# Minibinder mutations at a Sordariales cell wall galactomannoprotein

The target was the antigenic cell wall galactomannoprotein from Sordariales, possibly a single domain of it.

Target sequence: MKFSTLLAPLALLIPAATADHAGEVAIEQALIAVRDSTLKLGSMFPLWNGQYEGTKKIVNQTTAVLNNIRAGTAVATAAAPLAILETLGVAQQVILLAEAVPLAMQQLMDARPKFAALELVPVILMTVELQKCATRDMSAAITAKVPANLRDVANTLVLPINKALDRAIAAYQP

Starting minibinder: DFFDEKFFELSADDFDSELLKFFKRLLANRDGDFDDYQKFVFRRIDQLEENHRRRRRRRRRRR

Predicted structure:
């Protein structure tokens, strides 16, 4: 194992005989999809030359992020309550997402002059407000499945995501 | 399409009000995907691009 020796063996010891982890797996896969699509979106902003031609590709990727978030809400809503070990697996993916969202939002904030030159600032502001509302819904759906004594930790883990979205919203005020 | 007809009939001065109505409707539709968001934004981009091309043509004729 090239990672922490203690973590890798413990993950492999989760028995197949108790392997109805369908809800946990669906939530983790949804978080990975949101993370990966968010990072892809963020990388597009510095590479975009600021012309109208490139804007529809950015909107397509933004739509993919929004759809991944809403799909995550649906799978979390359908999931059974999470066991403690399942909650730790979900939390690991939330931590990784909480690292990715601020990076993508900084890249969006750095792109503001390009969007402003195209008169798209109000559209981007609406877009980030939608992303914030969708993210809040997904966070609430996941947290409802977390054991009650871990919900304060879950709410703390999402704070960097919400802070990053709020920074982008503030930056995109007219 | 409802969005196409609505936006086609609106003046530029009314656009912020219709943007807000559209935004509220998207927030209320929590079970759907974001196809209507994408269609709205594509239409807005096309409108802004055409307006920009028309402004450049008018500036060239005046100079």
């Amino acid at each position: 194992m090239k990672f922490s020796t203690l973590l890798a063996p413990l993950a492999l010891l989760i028995p197949a005989a108790t392997a109805d982890h369908a809800g946990e797996v669906a939530i983790e896969q949804a978080l990975i999809a949101v993370r990966d699509s968010t990072l892809k979106l963020g990388s597009m902003f510095p590479l975009w030359n600021g012309q109208y031609e490139g804007t529809k590709k950015i909107v397509n990727q933004t739509t993919a992020v929004l759809n991944n978030i809403r799909a995550g809400t649906a799978v979390a809503t359908a999931a059974a309550p999470l066991a403690i070990l399942e909650t730790l697996g979900v939390a690991q993916q939330v931590i990784l997402l909480a690292e990715a969202v601020p990076l993508a939002m900084q890249q969006l904030m750095d792109a503001r002059p390009k969007f402003a030159a195209l008169e798209l600032v109000p559209v981007i502001l609406m877009t980030v407000e939608l992303q914030k509302c969708a993210t809040r819904d997904m966070s609430a759906a996941i947290t409802a499945k977390v054991p009650a004594n871990l919900r304060d930790v879950a709410n703390t883990l999402v704070l960097p995501i919400n802070k990053a979205l709020d920074r982008a919203i503030a930056a995109y005020q007219p | 399409d409802f969005f196409d007809e609505k936006f086609f009939e609106l003046s530029a001065d009314d656009f912020d009000s219709e943007l807000l109505k559209f935004f509220k409707r998207l927030l209320a539709n929590r079970d759907g995907d974001f196809d209507d968001y994408q269609k709205f934004v594509f239409r807005r981009i096309d409108q802004l691009e055409e307006n920009h091309r028309r402004r450049r043509r008018r500036r060239r004729r005046r100079r």

All structures were computed, and each mutation's effect was inferred from the predicted interface rather than measured.

## Round 1: R30→P + Y37→F

R30→P + Y37→F was predicted to be neutral, and the starting design remained the baseline. In the binder's loop, proline kept the backbone hydrogen bond to target R70. It removed a salt bridge to target D137 but also a like-charge approach to R136, effects that may have offset each other. On binder helix 2, phenylalanine still lay against target M126 and L130, but lost its packing with T62, L66 and T127 and had no hydroxyl to bond with T127.

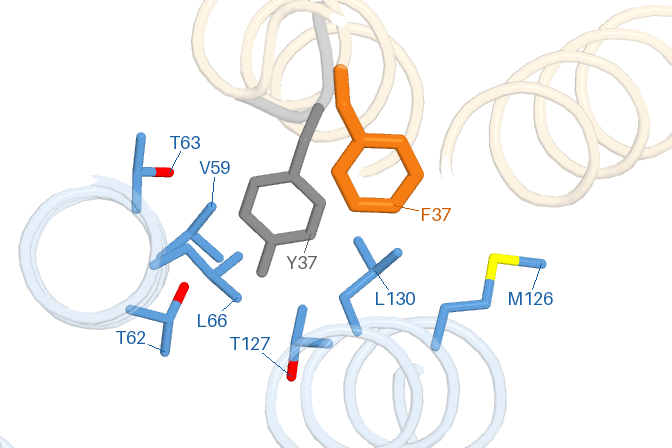
Binder Y37→F, with the old side chain in gray, the new one in orange, and target residues including M126, T127 and L130 in blue. Only one of the repeated predictions is pictured each time, with dashes for its possible hydrogen bonds; only those that persist from model to model count as bonds in the text.

## Round 2: R30→Q + F34→E

R30→Q + F34→E came out behind the baseline in the prediction. Binder F34, early in helix 2, had rested against target L66, N67 and R70. Glutamate still reached L66 and N67 and formed a salt bridge with R70, but the backbone hydrogen bonds to R70 from binder residues 29, 30 and 32 disappeared, and Q30 made no stable contact. The new charge pair apparently could not make up for the lost ring and loop contacts.

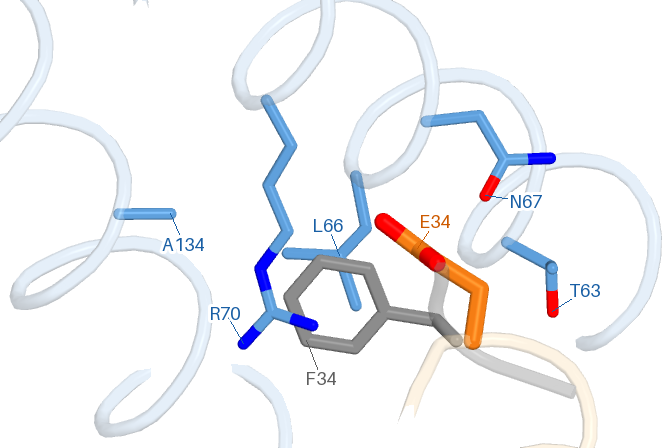
Binder F34→E beside target L66, N67 and R70.

## Round 3: Y37→L + F42→Q

Y37→L + F42→Q was predicted to be severely damaging. Both aromatic residues belonged to binder helix 2, where Y37 had reached a largely nonpolar target patch around L66, M126 and L130, and F42 had covered target K56 and V59. The mutant could not be placed on the target with confidence, so its contacts were unknown. Removing both rings may have left too little hydrophobic surface to seat the helix.

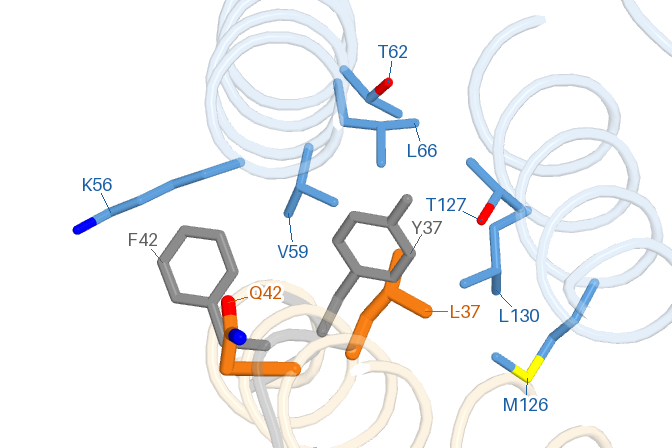
Binder Y37→L + F42→Q with target residues including K56, V59, T127 and L130.

## Round 4: D31→Y + Y37→F

Predicted affinity was lower with D31→Y + Y37→F. Binder loop position 31 only grazed target R70 with either side chain. Binder F37 touched target T127 and L130, but lost the hydrogen bond to T127 and the packing with T62, L66 and M126. Since Y37→F had been tolerated in round 1, its partner mutation seemed to matter, although the contacts at position 31 did not show how.

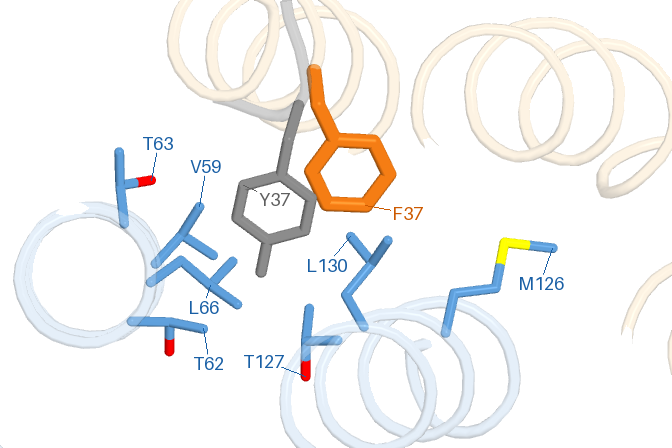
Binder Y37→F among target T62, L66, M126, T127 and L130.

## Round 5: Y37→F + Q38→I

Y37→F + Q38→I came out far behind in the prediction. Binder Q38, on helix 2, had hydrogen-bonded to target N60 and leaned on T63, whereas isoleucine only brushed V59 and T63. With binder F37 unable to bond to target T127, adjacent positions lost their polar contacts together. The binder's backbone bonds to target N67, and from N29 and G32 to target R70, also went. A branched, nonpolar residue was probably a poor match for the target's N60 and T63, though it was not tested alone.

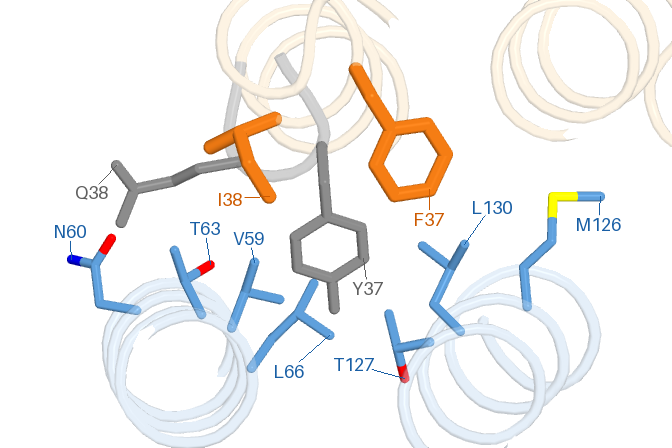
Binder Y37→F + Q38→I facing target N60, T63, M126, T127 and L130.

## Round 6: Q38→N + F42→N

Q38→N + F42→N was predicted to be tolerated, and the baseline stayed as it was. The shorter amide of binder N38 hydrogen-bonded to target N60 and T63, while binder N42 made only glancing contact with target K56, V59 and N60. Either the ring at position 42 was dispensable or the added bond compensated for it. This hinted that Y37→L had been the costlier mutation in round 3.

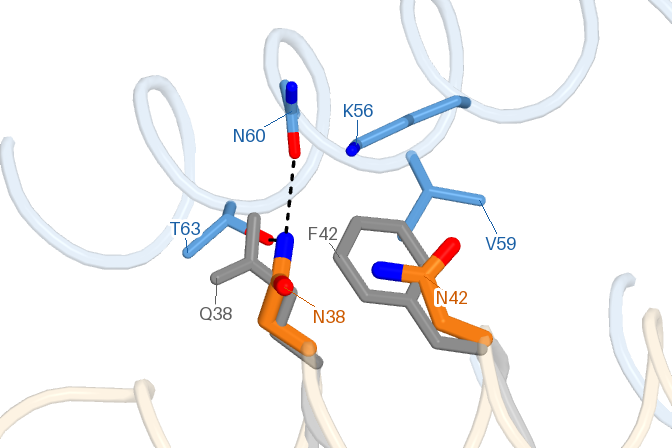
Binder Q38→N + F42→N with target K56, V59, N60 and T63.

## Round 7: F34→Y + L48→F

F34→Y + L48→F was predicted to be deleterious. Binder Y34 kept the old packing, reached target L130 and hydrogen-bonded to R70, but lost the backbone bond to N67. Farther along helix 2, binder L48 had fitted among target Y52, E119 and L120; phenylalanine lost E119 and gained a backbone bond to Y52. With contacts both gained and lost, the cause was unclear, though larger side chains may have fitted these sites less well.

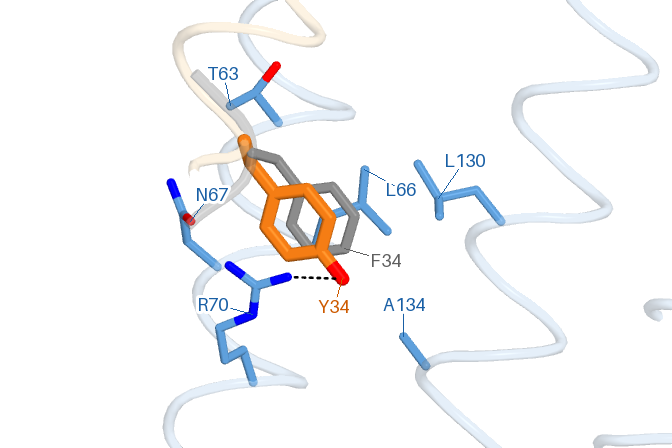
Binder F34→Y next to target L66, N67, R70 and L130.

## Round 8: L19→P + Q38→R

Predicted affinity was about unchanged with L19→P + Q38→R, and neither mutation was kept. On binder helix 1, proline gave up leucine's contacts with target P122 and M126. Binder R38 stayed against target T63 without bonding to N60, and the salt bridge from binder R30 to target D137 also lapsed. None of these contacts therefore looked essential, although proline is generally a risk within a helix.

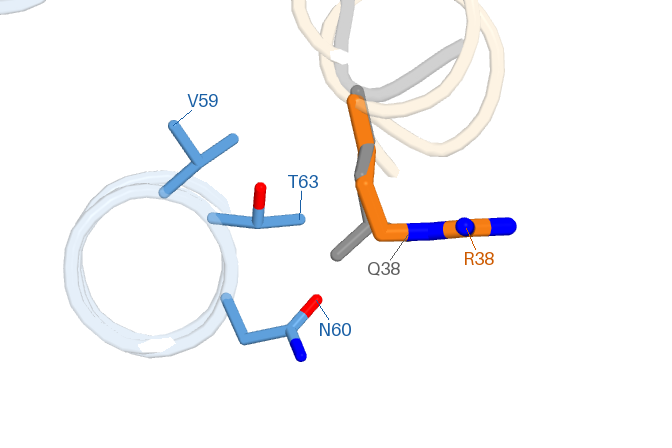
Binder Q38→R near target V59, N60 and T63.

## Round 9: D33→S + R44→I

D33→S + R44→I came out level with the baseline in the prediction and was not adopted. Binder loop position 33 stayed at the fringe of target N67 and R70. On helix 2, binder I44 settled against target V123, which arginine had only skimmed, but this extra hydrophobic contact brought the pair no evident gain.

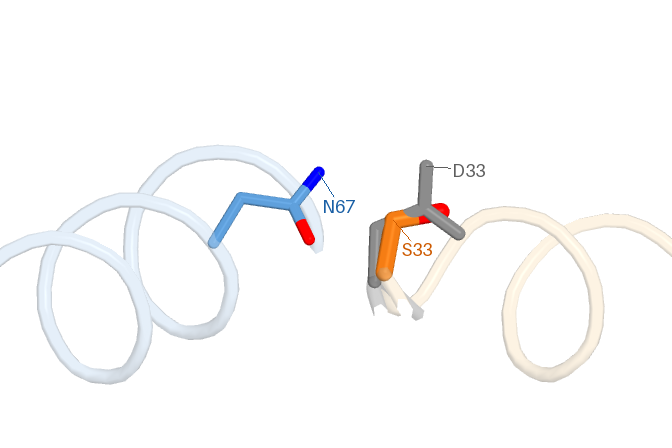
Binder D33→S beside target N67.

## Round 10: F23→I + L48→G

F23→I + L48→G was predicted to be damaging. On helix 1, binder F23 had spanned target M126, E129 and L130, whereas isoleucine reached only M126. Binder G48 made a backbone hydrogen bond to target Y52 but had no side chain to fill leucine's place. Lost packing at either site, or glycine's weak helix preference, could have accounted for the result.

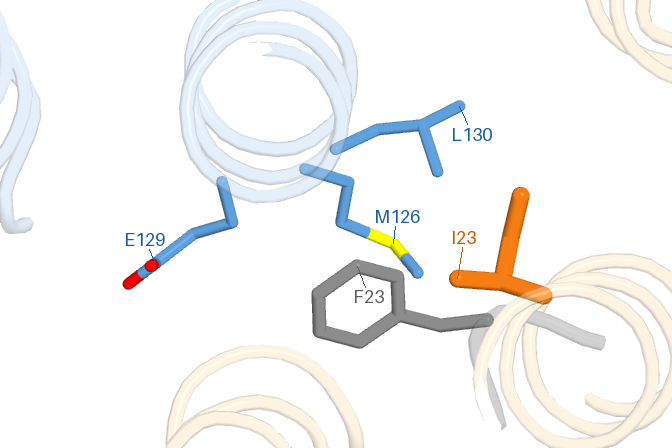
Binder F23→I with target M126, E129 and L130.

## Round 11: S11→E + F23→Y

S11→E + F23→Y was predicted to be beneficial, and both helix 1 mutations entered the baseline. Binder position 11 had no lasting target contact before or after, and Y23 covered target M126, E129 and L130 as phenylalanine had. Elsewhere, binder D35 gained a hydrogen bond to target N67 and binder Q38 packed against target N60, while the backbone bonds from binder N29 and F34 were lost. A ring with a polar tip may have suited a patch bordered by glutamate, but no new bond from Y23 appeared, and neither mutation could be credited alone.

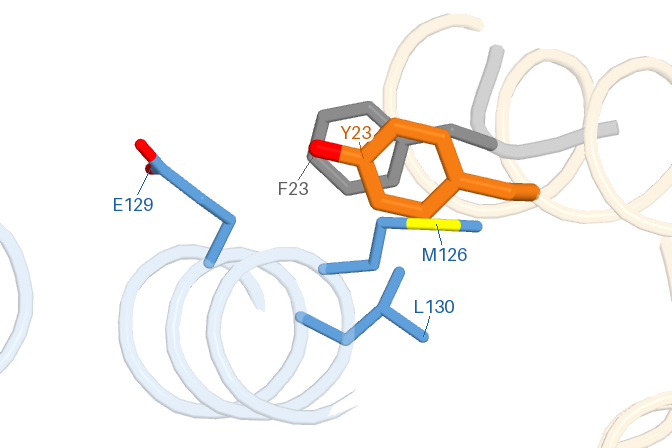
Binder F23→Y against target M126, E129 and L130.

## Round 12: A28→Y + D35→N

With A28→Y + D35→N, predicted affinity was higher than for the round 11 baseline, and both mutations were carried forward. Binder position 28, on helix 1, made no stable target contact as either residue. On helix 2, binder N35 hydrogen-bonded to target N67 just as aspartate had. The contacts thus left the gain unexplained; removing a charge at the interface or altering the binder's own packing might have contributed.

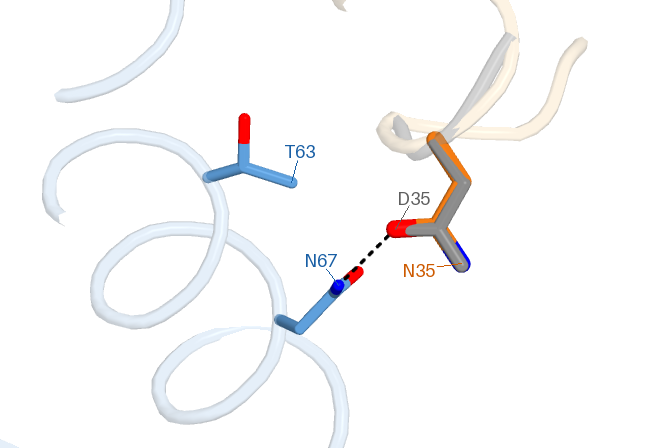
Binder D35→N near target T63 and N67.

## Round 13: Y23→F + L27→K

Y23→F + L27→K fell far behind the new baseline in the prediction. Binder L27, on helix 1, had nestled against target E129, L130 and C133, but lysine held none of them. Binder F23 lost target E129, the binder shifted on the target, and its N35 no longer bonded to target N67. Because phenylalanine had fitted position 23 in the starting design, a charge at the largely hydrophobic site of position 27 was the likelier cause.

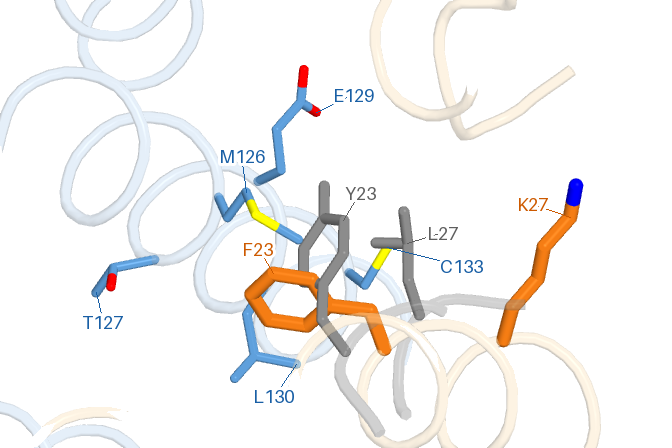
Binder Y23→F + L27→K with target M126, E129, L130 and C133.

## Round 14: F2→Y + L48→V

F2→Y + L48→V was predicted to be strongly deleterious. Position 2, at the binder's N terminus, did not engage the target in either form. Binder V48 retained target E119 and L120 but no longer reached Y52, and binder I45 came away from target K56. This pointed to valine, which is shorter than leucine and less favorable in a helix, as the probable cause.

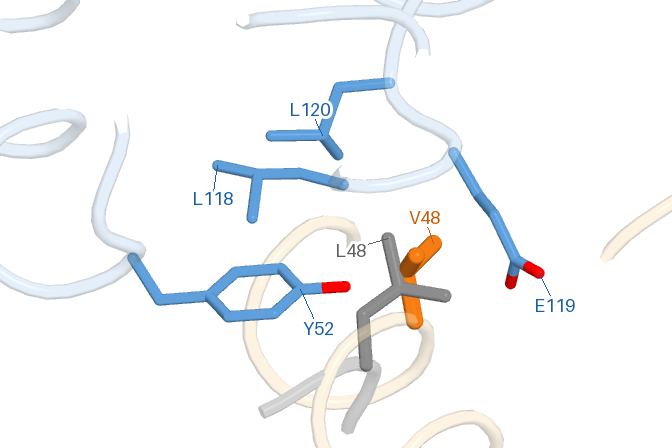
Binder L48→V among target Y52, L118, E119 and L120.

## Round 15: D46→G + L48→I

Predicted affinity was much lower with D46→G + L48→I. Glycine removed the salt bridge from binder D46 to target K56 and may have loosened helix 2. Binder I48 held only target L120, losing Y52 and E119, and hydrogen bonds from binder N35 and Q38 also disappeared. Isoleucine matches leucine in size, so shape seemed to matter at position 48, although the two mutations' costs could not be separated.

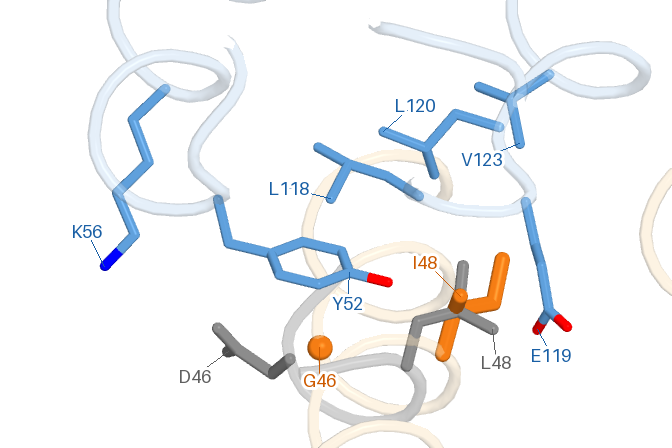
Binder D46→G + L48→I with target Y52, K56, E119 and L120.

## Round 16: F34→Q + Q38→K

F34→Q + Q38→K was predicted to be highly damaging. Binder Q34 touched target T63, L66 and N67 but lost the ring's contact with R70. In the baseline, binder Q38 lay against target V59, N60 and T63 and hydrogen-bonded to T63; lysine made only a bond to N60. Arginine had been tolerated there in round 8, so lost packing at both positions was a more plausible explanation than positive charge alone.

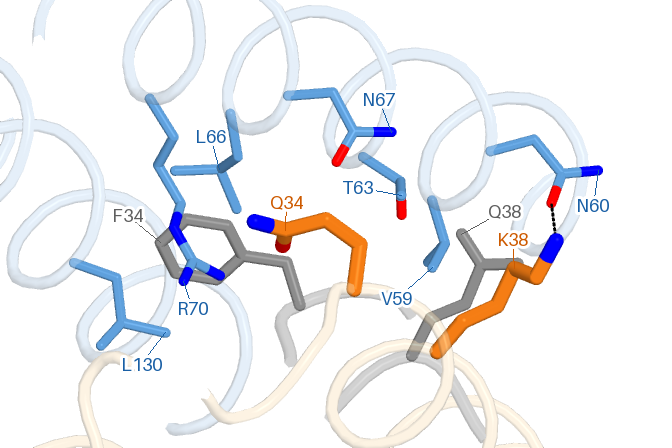
Binder F34→Q + Q38→K facing target N60, T63, L66, N67 and R70.

## Round 17: L27→I + R30→H

L27→I + R30→H came out behind in the prediction. Binder I27 kept target L130 and C133 but lost E129, while binder H30 replaced the salt bridge to target D137 with a hydrogen bond. That bridge had been lost without evident cost in rounds 1 and 8, suggesting that the altered shape at position 27 contributed, though those rounds used the earlier baseline.

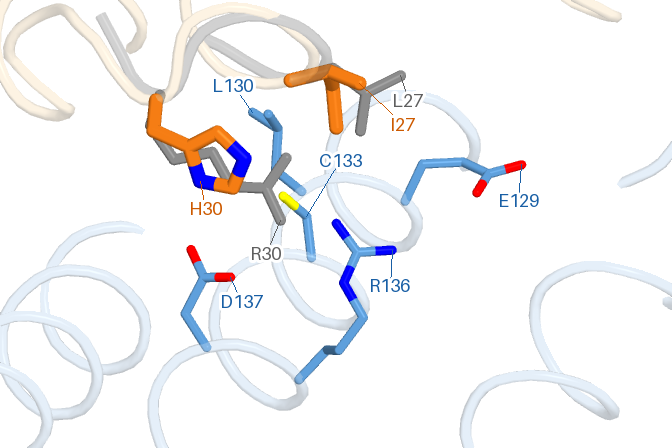
Binder L27→I + R30→H with target E129, L130, C133 and D137.

## Final design: S11→E + F23→Y + A28→Y + D35→N

The round 12 design was the best overall. It came out ahead of the starting design in the prediction, and its interface was modelled with confidence.

Final sequence: DFFDEKFFELEADDFDSELLKFYKRLLYNRDGDFNDYQKFVFRRIDQLEENHRRRRRRRRRRR

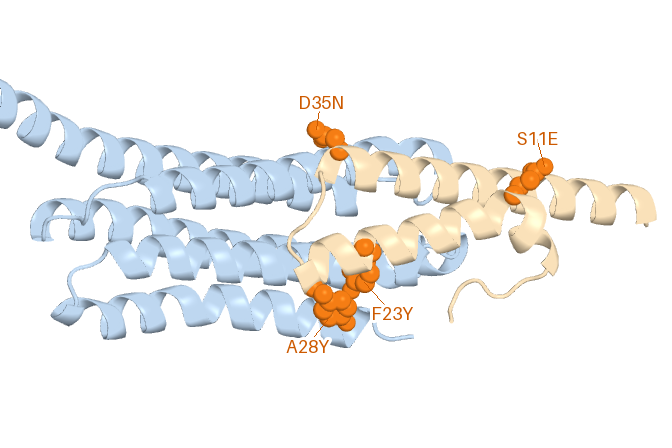
The final complex, with the target in pale blue, the binder in pale orange, and the side chains of S11→E + F23→Y + A28→Y + D35→N as orange spheres.

## What the predictions favored

The predictions favored well-fitted hydrophobic side chains on both binder helices. Binder Y23, L26, L27 and Y37 gathered around target L130, with an aromatic ring preferred at 23 and leucine at 27. Tyrosine, bonded to target T127, was the safest residue at binder position 37. Helix 2 also did best with phenylalanine at 34, against target L66, N67 and R70, and leucine at 48, among target Y52, E119 and L120. Every variant that replaced binder L27, F34 or L48 fell behind, though each carried a second mutation.

Around that core, amides at binder positions 35 and 38 suited the target's polar N67, N60 and T63, and binder D46 and R55 paired with target K56 and E119. Binder positions 19, 30, 33, 42 and 44 each accepted a substitution in one pairing. The predictions argued against charge at 27, polar replacements at 34, β-branched residues at 27 or 48, a larger or absent side chain at 48, and removing the hydrogen-bonding groups of 37 and 38 together.